The target was a Tetratrico peptide repeat group 5 domain-containing protein from Roseateles.

Target sequence: MLLARARNTAFAEAAKGNLGGGLGVLYDALQDEPMSHDLLSDMAALLLAAGKLDHAVAYAERALQASSLHGPSLYTLAFALSGRGEHDRAIGVLTELQSGAGRVSLQAEAPELVPVAMIELERLRRER

Starting minibinder: MLSEEQRAFIRALRRRVREFSAENGPSAEVPISPRALIYLIASIAVIEGDIDIEELVRELRKES

The two are predicted to dock like this:
Amino acid sequence: MLLARARNTAFAEAAKGNLGGGLGVLYDALQDEPMSHDLLSDMAALLLAAGKLDHAVAYAERALQASSLHGPSLYTLAFALSGRGEHDRAIGVLTELQSGAGRVSLQAEAPELVPVAMIELERLRRER
Amino acid sequence: MLSEEQRAFIRALRRRVREFSAENGPSAEVPISPRALIYLIASIAVIEGDIDIEELVRELRKES
């Protein structure tokens, strides 16, 4: 599947330290599939890793417009909001990942991130 | 260079991930995927603020 290949290539490049290359691959794929929540979500993740918090929020929100309970998009949104200092909003999003459909979605796609999200939720609640 | 607080946080995070993996299968020591690595790097960078990304990658690989 061409979408899966583009995603795998993008993350392989990013994991080598080439975040720009990974973003480029995803951007090119988005020209063919502009409403793919998977591609939009991946853009957000790489942008978050690059420290581009405003862009990460924008892409995560676009992904959620396409698939409203997409766990990986919620994850990225929460961390981008946290990085922007919007802790109350981040807590709200992370609470959705603690239970409900957001948790199911994240568990299905990247179960190893569930404990990371819960650690951040606990951290933000403690710092209030 | 990572502080001792940052190293302790990374160790605790990796412990939680290992515990979660053990709860979900008989073989919990699957190599970290490129996608999972990127999400972890991004998450830690947010939590720890202005962290050295190259040092973070080295620490994450060192304890695999």

All structures and binding changes described here were computed predictions, not laboratory measurements.

When it came to Q6E, P34E and A36E together, predicted binding got better. The binder's new Glu6 reached target Ile119 and formed a salt bridge with Arg126, where glutamine had made no steady contact. Glu34 kept proline's contacts with target Phe11 and Ala12 and added Ala15, while Glu36 stayed against target Glu112 despite their like charges. The new contacts plausibly outweighed that repulsion, though no mutation was isolated. This variant became the reference, the design on which further mutations were built and judged.

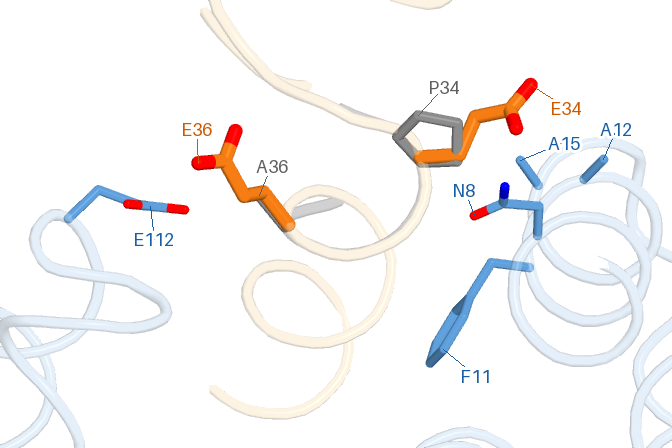
P34E and A36E, with old side chains in gray, new ones in orange, and target Phe11, Ala12, Ala15 and Glu112 in blue. Throughout, dashed lines are the polar contacts of just the one model drawn; the text counts only contacts that most of the models share.

The model suggested that L40N severely hindered recognition of the target. Leu40, on the binder's second helix, had rested against target Leu113, and with asparagine the binder could not be placed reliably. A polar amide was probably a poor partner for this hydrophobic spot. The reference stood.

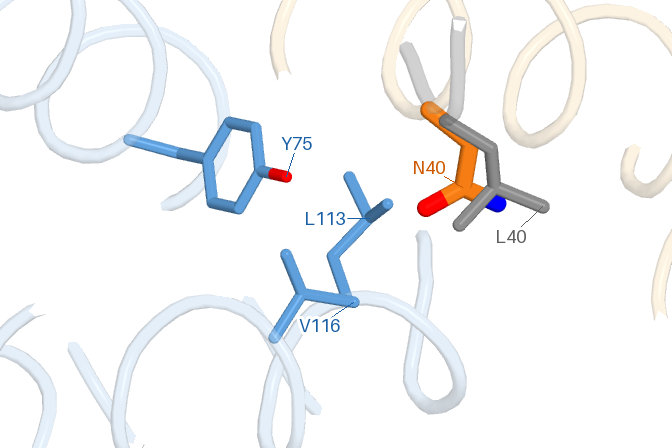
L40N beside target Tyr75, Leu113 and Val116.

Taken together, E34Y, I38L and L40F were a large loss for predicted binding and were dropped. Binder Glu34 and Ile38 had covered the target helix around Phe11, and Leu40 had met target Leu113. Bulkier or differently branched side chains may have fitted badly, but no dependable complex emerged to show which mattered.

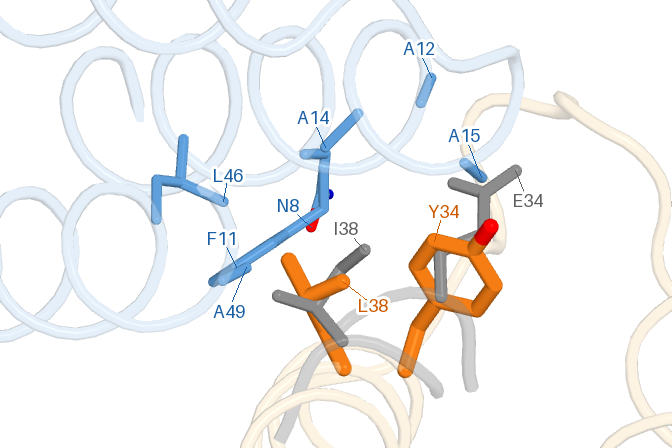
E34Y and I38L near target Phe11, Ala12, Ala14 and Ala15.

Binding was modelled for A42W, which hurt it badly. Binder Ala42 had sat against target Leu48 and Ala49, where there was probably no room for an indole ring. The variant found no convincing placement, and alanine stayed.

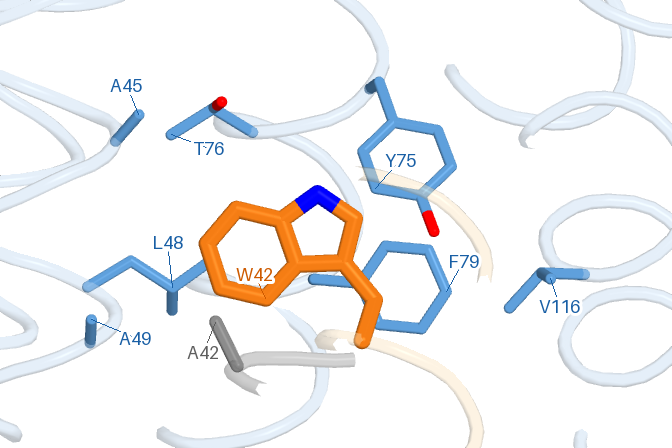
A42W laid onto the reference pose, among target Leu48, Ala49, Tyr75 and Phe79.

With E34I, I38V and V57I, predicted binding went down sharply, so none was kept. In the reference, binder Glu34 and Ile38 had shared target Phe11, and Val57 on the third helix had touched target Gly17. The variant's position was too uncertain to trace the loss to any one contact.

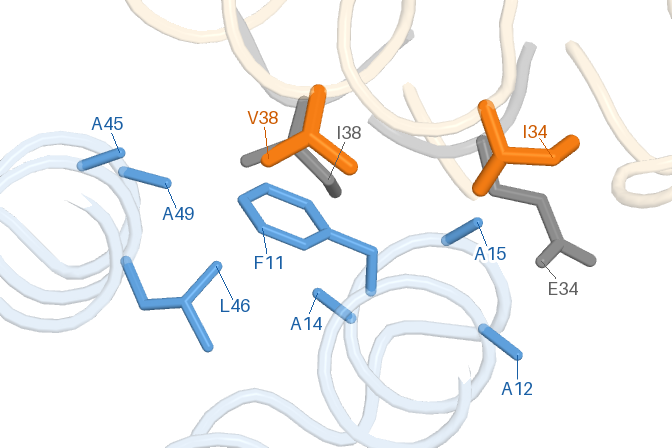
I38V and E34I with target Phe11, Ala12, Ala14 and Ala15.

Under L37V, the modelled interface became weaker. Binder Leu37 had reached target Ala15, but valine made no lasting contact, presumably because it was too short. Elsewhere, binder Ile32 picked up target Glu112 while Ile47 lost target Glu120. Leucine was retained.

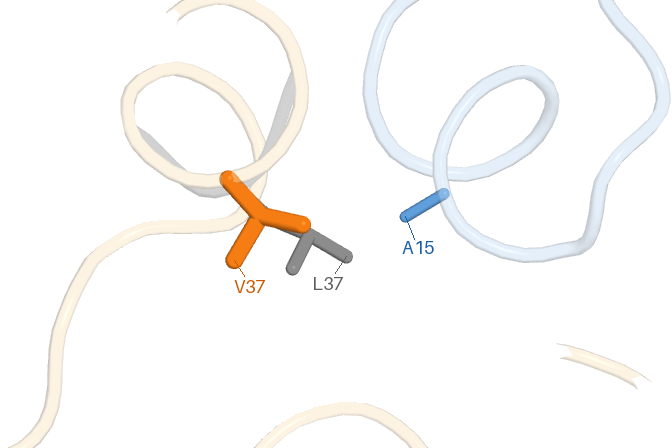
L37V and target Ala15.

As for E36H, Y39F and R61Y, predicted binding got much worse, leaving no trustworthy complex and the reference unchanged. Binder Tyr39 had nestled among target Phe11, Ala45, Pro72, Tyr75 and Leu113. Glu36 had leaned on target Glu112, and Arg61 had hydrogen-bonded to the backbone of target Lys16. Losing the tyrosine hydroxyl or the arginine's bond could have mattered, as could adding the histidine.

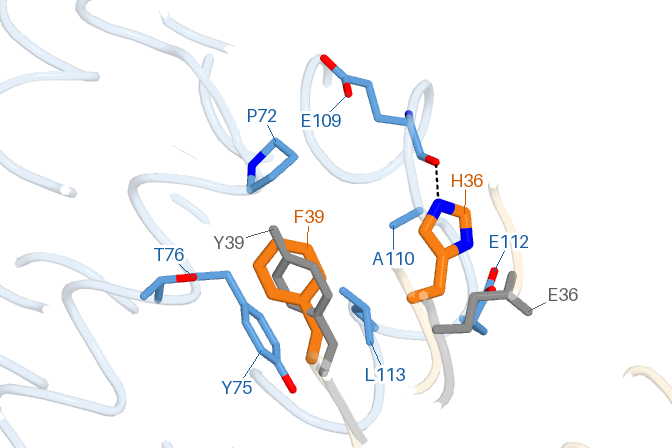
Y39F and E36H among target Pro72, Tyr75, Glu112 and Leu113.

The prediction for S21Y was that it enhanced recognition of the target. Ser21, on the binder's first helix, had made no consistent contact, whereas tyrosine hydrogen-bonded to the backbone of target Ala15. The longer side chain apparently carried a hydroxyl across a gap that serine could not span. This variant became the reference.

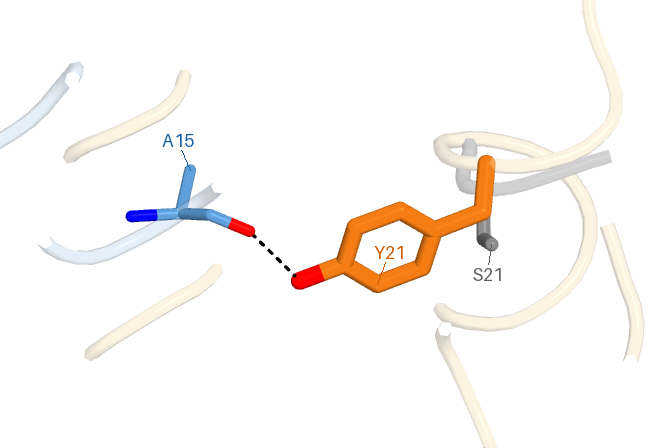
S21Y and target Ala15.

The combination of V46I, I53A and V57A was a predicted gain for binding and was carried forward. Binder position 46 still lay on target Phe79, position 53 still met target Ala49, and position 57 had no stable contact before or after. Binder Tyr39 and Glu54 gained target Phe11 and Leu19 respectively, while binder Phe9 and Arg61 lost target Val116 and Lys16. More bulk at 46 and less on the third helix may have let the binder settle differently.

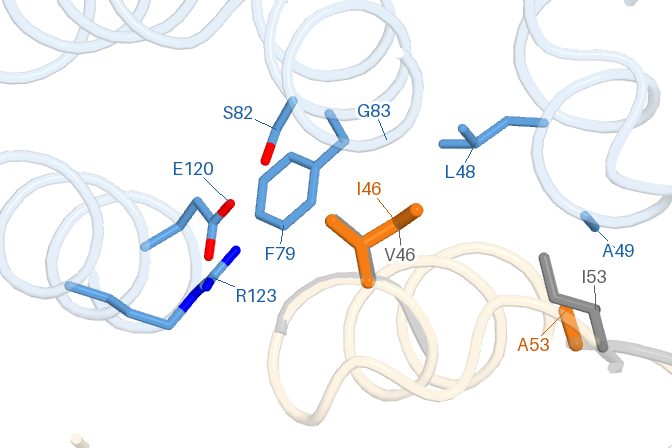
V46I and I53A near target Leu48, Ala49, Phe79 and Ser82.

Binding was computed for L2A, F9L and R35A, which together hurt it. Binder Leu2 had rested on target Arg123, while alanine only grazed Arg126. Leu9 preserved the contacts with target Pro115 and Ile119. Ala35 kept target Phe11 and escaped the like charge of Arg7, but gave up a salt bridge to Asp42. Binder Tyr39 also lost target Phe11. These losses probably outweighed a new backbone hydrogen bond between binder Ile46 and target Arg123, and the variant was set aside.

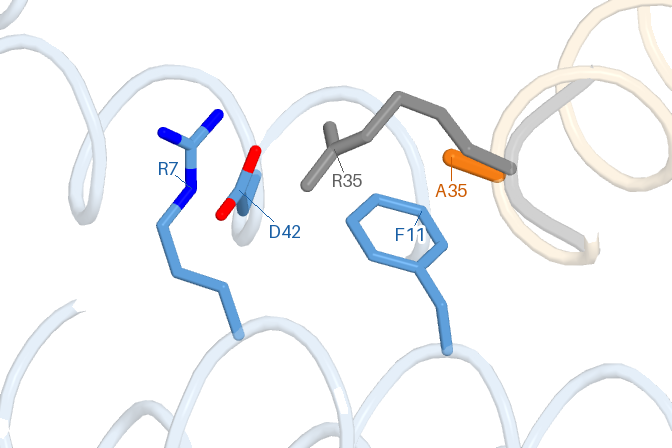
R35A with target Arg7, Phe11 and Asp42.

What happened with I47S was that predicted binding fell steeply. Binder Ile47 had lain against target Phe79 and Glu120 and made a backbone hydrogen bond with Arg123. Serine was likely too small and polar to cover that surface, and the binder had no well-defined position. Isoleucine stayed.

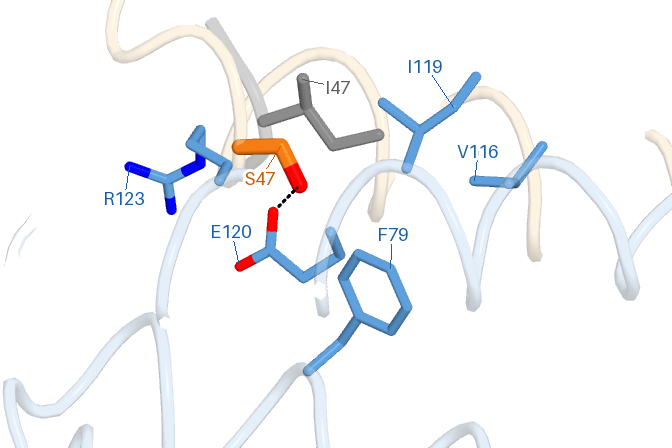
I47S among target Phe79, Ile119, Glu120 and Arg123.

Under S43G, the predicted interface became neither clearly stronger nor weaker. Binder Ser43 had hydrogen-bonded to target Tyr75 and touched Phe79, whereas glycine only brushed these and Val116. Binder Glu36 also lost target Glu112. In apparent compensation, binder Tyr39 gained target Pro72 and a backbone hydrogen bond with Tyr75, and Ile10 reached target Ile119. The reference kept serine.

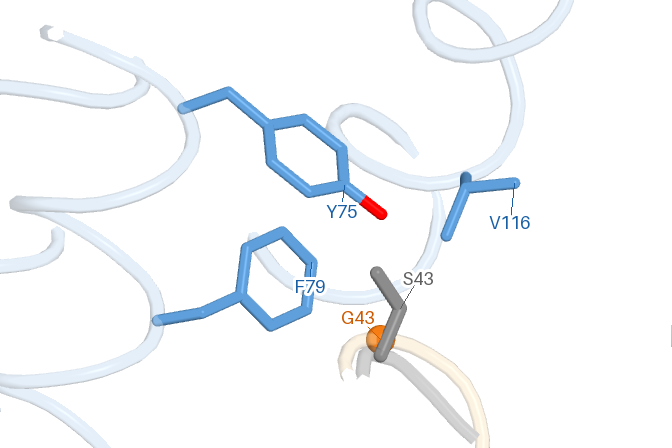
S43G beside target Tyr75, Phe79 and Val116.

When it came to E6W, S43W and I46T, expected binding got far worse, with no reliable placement. The mutations removed the charge that paired with target Arg126, put a large ring where serine had met target Tyr75, and set a polar group by target Phe79. Any of these could have been costly, and none was kept.

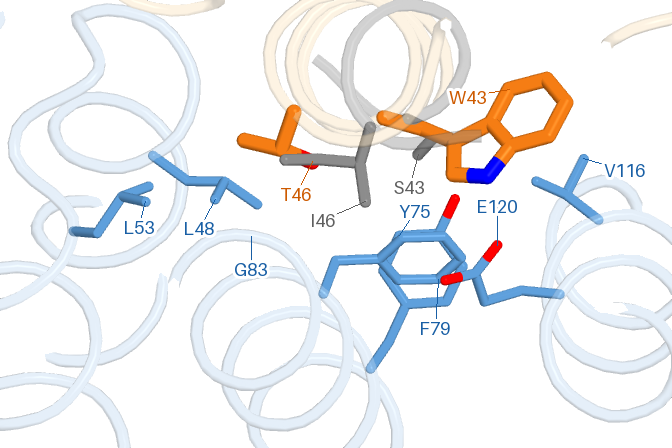
S43W and I46T with target Leu48, Tyr75, Phe79 and Val116.

Modelling suggested that E34I, S43P and I47R greatly hindered recognition, and the reference remained. Binder Glu34 had contacted target Phe11, Ala12 and Ala15, while Ser43 and Ile47 had shared target Phe79. Proline may have distorted the second helix, and arginine may have suited the aromatic patch poorly, but the complex was too uncertain to tell.

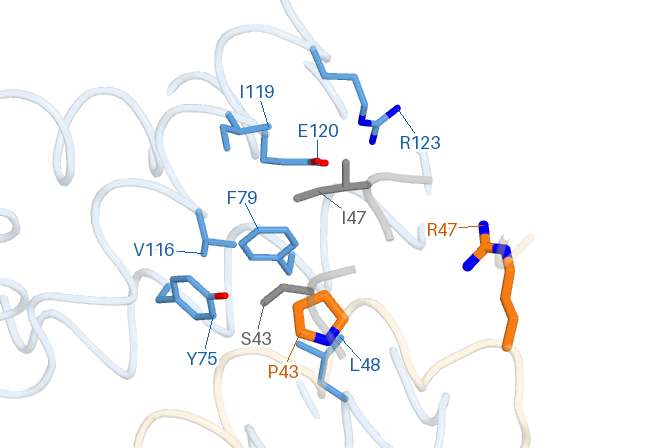
S43P and I47R near target Tyr75, Phe79, Glu120 and Arg123.

Together, I38V, S43G and D52P were a gain for predicted binding and gave the new reference. Binder Val38 held isoleucine's contacts with target Phe11 and Ala14, and loop position 52 stayed off the target. Gly43 gave up serine's hydrogen bond, and the Tyr39 and Ile10 contacts seen with S43G alone returned. Binder Phe20 and Ala42 lost target Ala15 and Ala49 respectively. Since glycine alone had been neutral, the gain presumably needed valine, a loop stiffened by proline, or both; the contacts did not settle it.

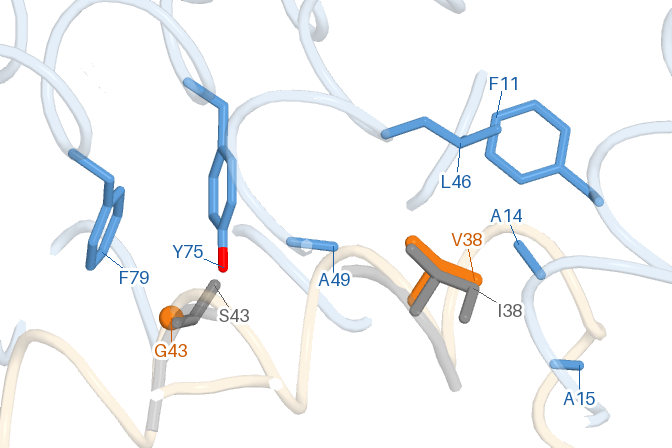
I38V and S43G with target Phe11, Ala14, Tyr75 and Phe79.

Binding was predicted for F9I, which neither helped nor hurt appreciably. Binder Phe9 had spanned target Pro115 and Ile119, and isoleucine kept only the latter. Binder Ile47 gained target Val116, while Arg61 lost a contact with target Lys16 that had reappeared in the reference. The aromatic ring seemed dispensable, but the mutation was not adopted.

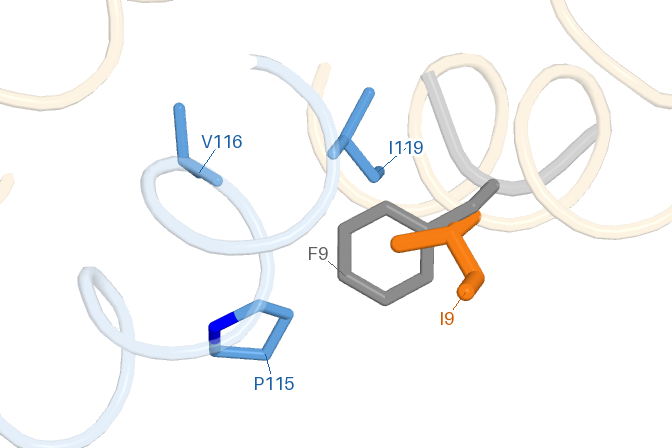
F9I beside target Pro115, Val116 and Ile119.

With R35K, I47Q and E54D, computed binding went far down, and the reference held. Binder Arg35 had touched target Phe11 and, in this reference, paired with Glu109. Ile47 had covered target Phe79, Ile119 and Glu120, and Glu54 had met target Leu19. No credible complex remained. A polar residue at 47 echoed I47S, although the shorter side chains at 35 and 54 could also have contributed.

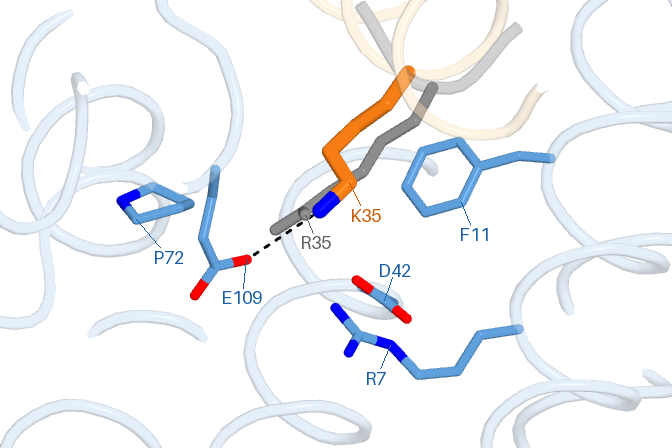
R35K among target Arg7, Phe11, Asp42 and Glu109.

Under V38L, L40F and I47L, the predicted interface became much weaker, and the variant was discarded. The original binder residues had fitted against target Phe11, Leu113 and Phe79 respectively. Every replacement was hydrophobic, yet the binder could no longer be positioned with confidence, suggesting that size or branching mattered at one or more of these sites.

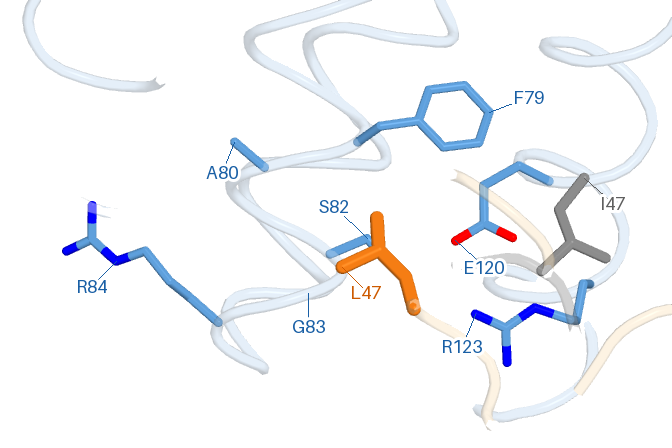
I47L laid onto the reference pose, near target Phe79, Gly83, Glu120 and Arg123.

The best design carried Q6E, S21Y, P34E, A36E, I38V, S43G, V46I, D52P, I53A and V57A. It was predicted to bind far better than the starting minibinder, with a confidently modelled interface.

Final sequence: MLSEEERAFIRALRRRVREFYAENGPSAEVPISERELVYLIAGIAIIEGDIPAEELARELRKES

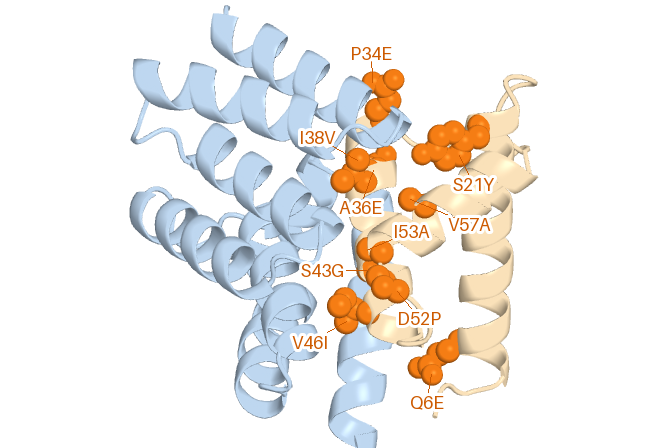
The final complex, with the target in pale blue, the binder in pale orange and side chains that differ from the start as orange spheres.

The predictions favored a binder whose second helix carried the interface with closely fitted, mostly hydrophobic side chains. Single mutations gave the firmest support to Leu37 on target Ala15, Leu40 on target Leu113, a small Ala42 by target Leu48, and Ile47 across target Phe79, Ile119 and Glu120. Binder Tyr39 lay between target Phe11, Tyr75 and Leu113, though it was never changed alone. Valine or isoleucine suited positions 38 and 46, and serine or glycine suited 43.

Around that core, the predictions favored Tyr21 reaching the backbone of target Ala15, and accepted phenylalanine or isoleucine at binder position 9. Support came only from combinations for the salt bridges of binder Glu6 and Arg35, glutamates at 34 and 36, proline at 52, and alanines at 53 and 57. The clearest things to avoid were small polar residues at 40 or 47, a large ring at 42, and shortening 37 to valine. Leucine at 38, phenylalanine at 40, isoleucine at 34, and tryptophan or proline at 43 were also suspect, but appeared only alongside other mutations.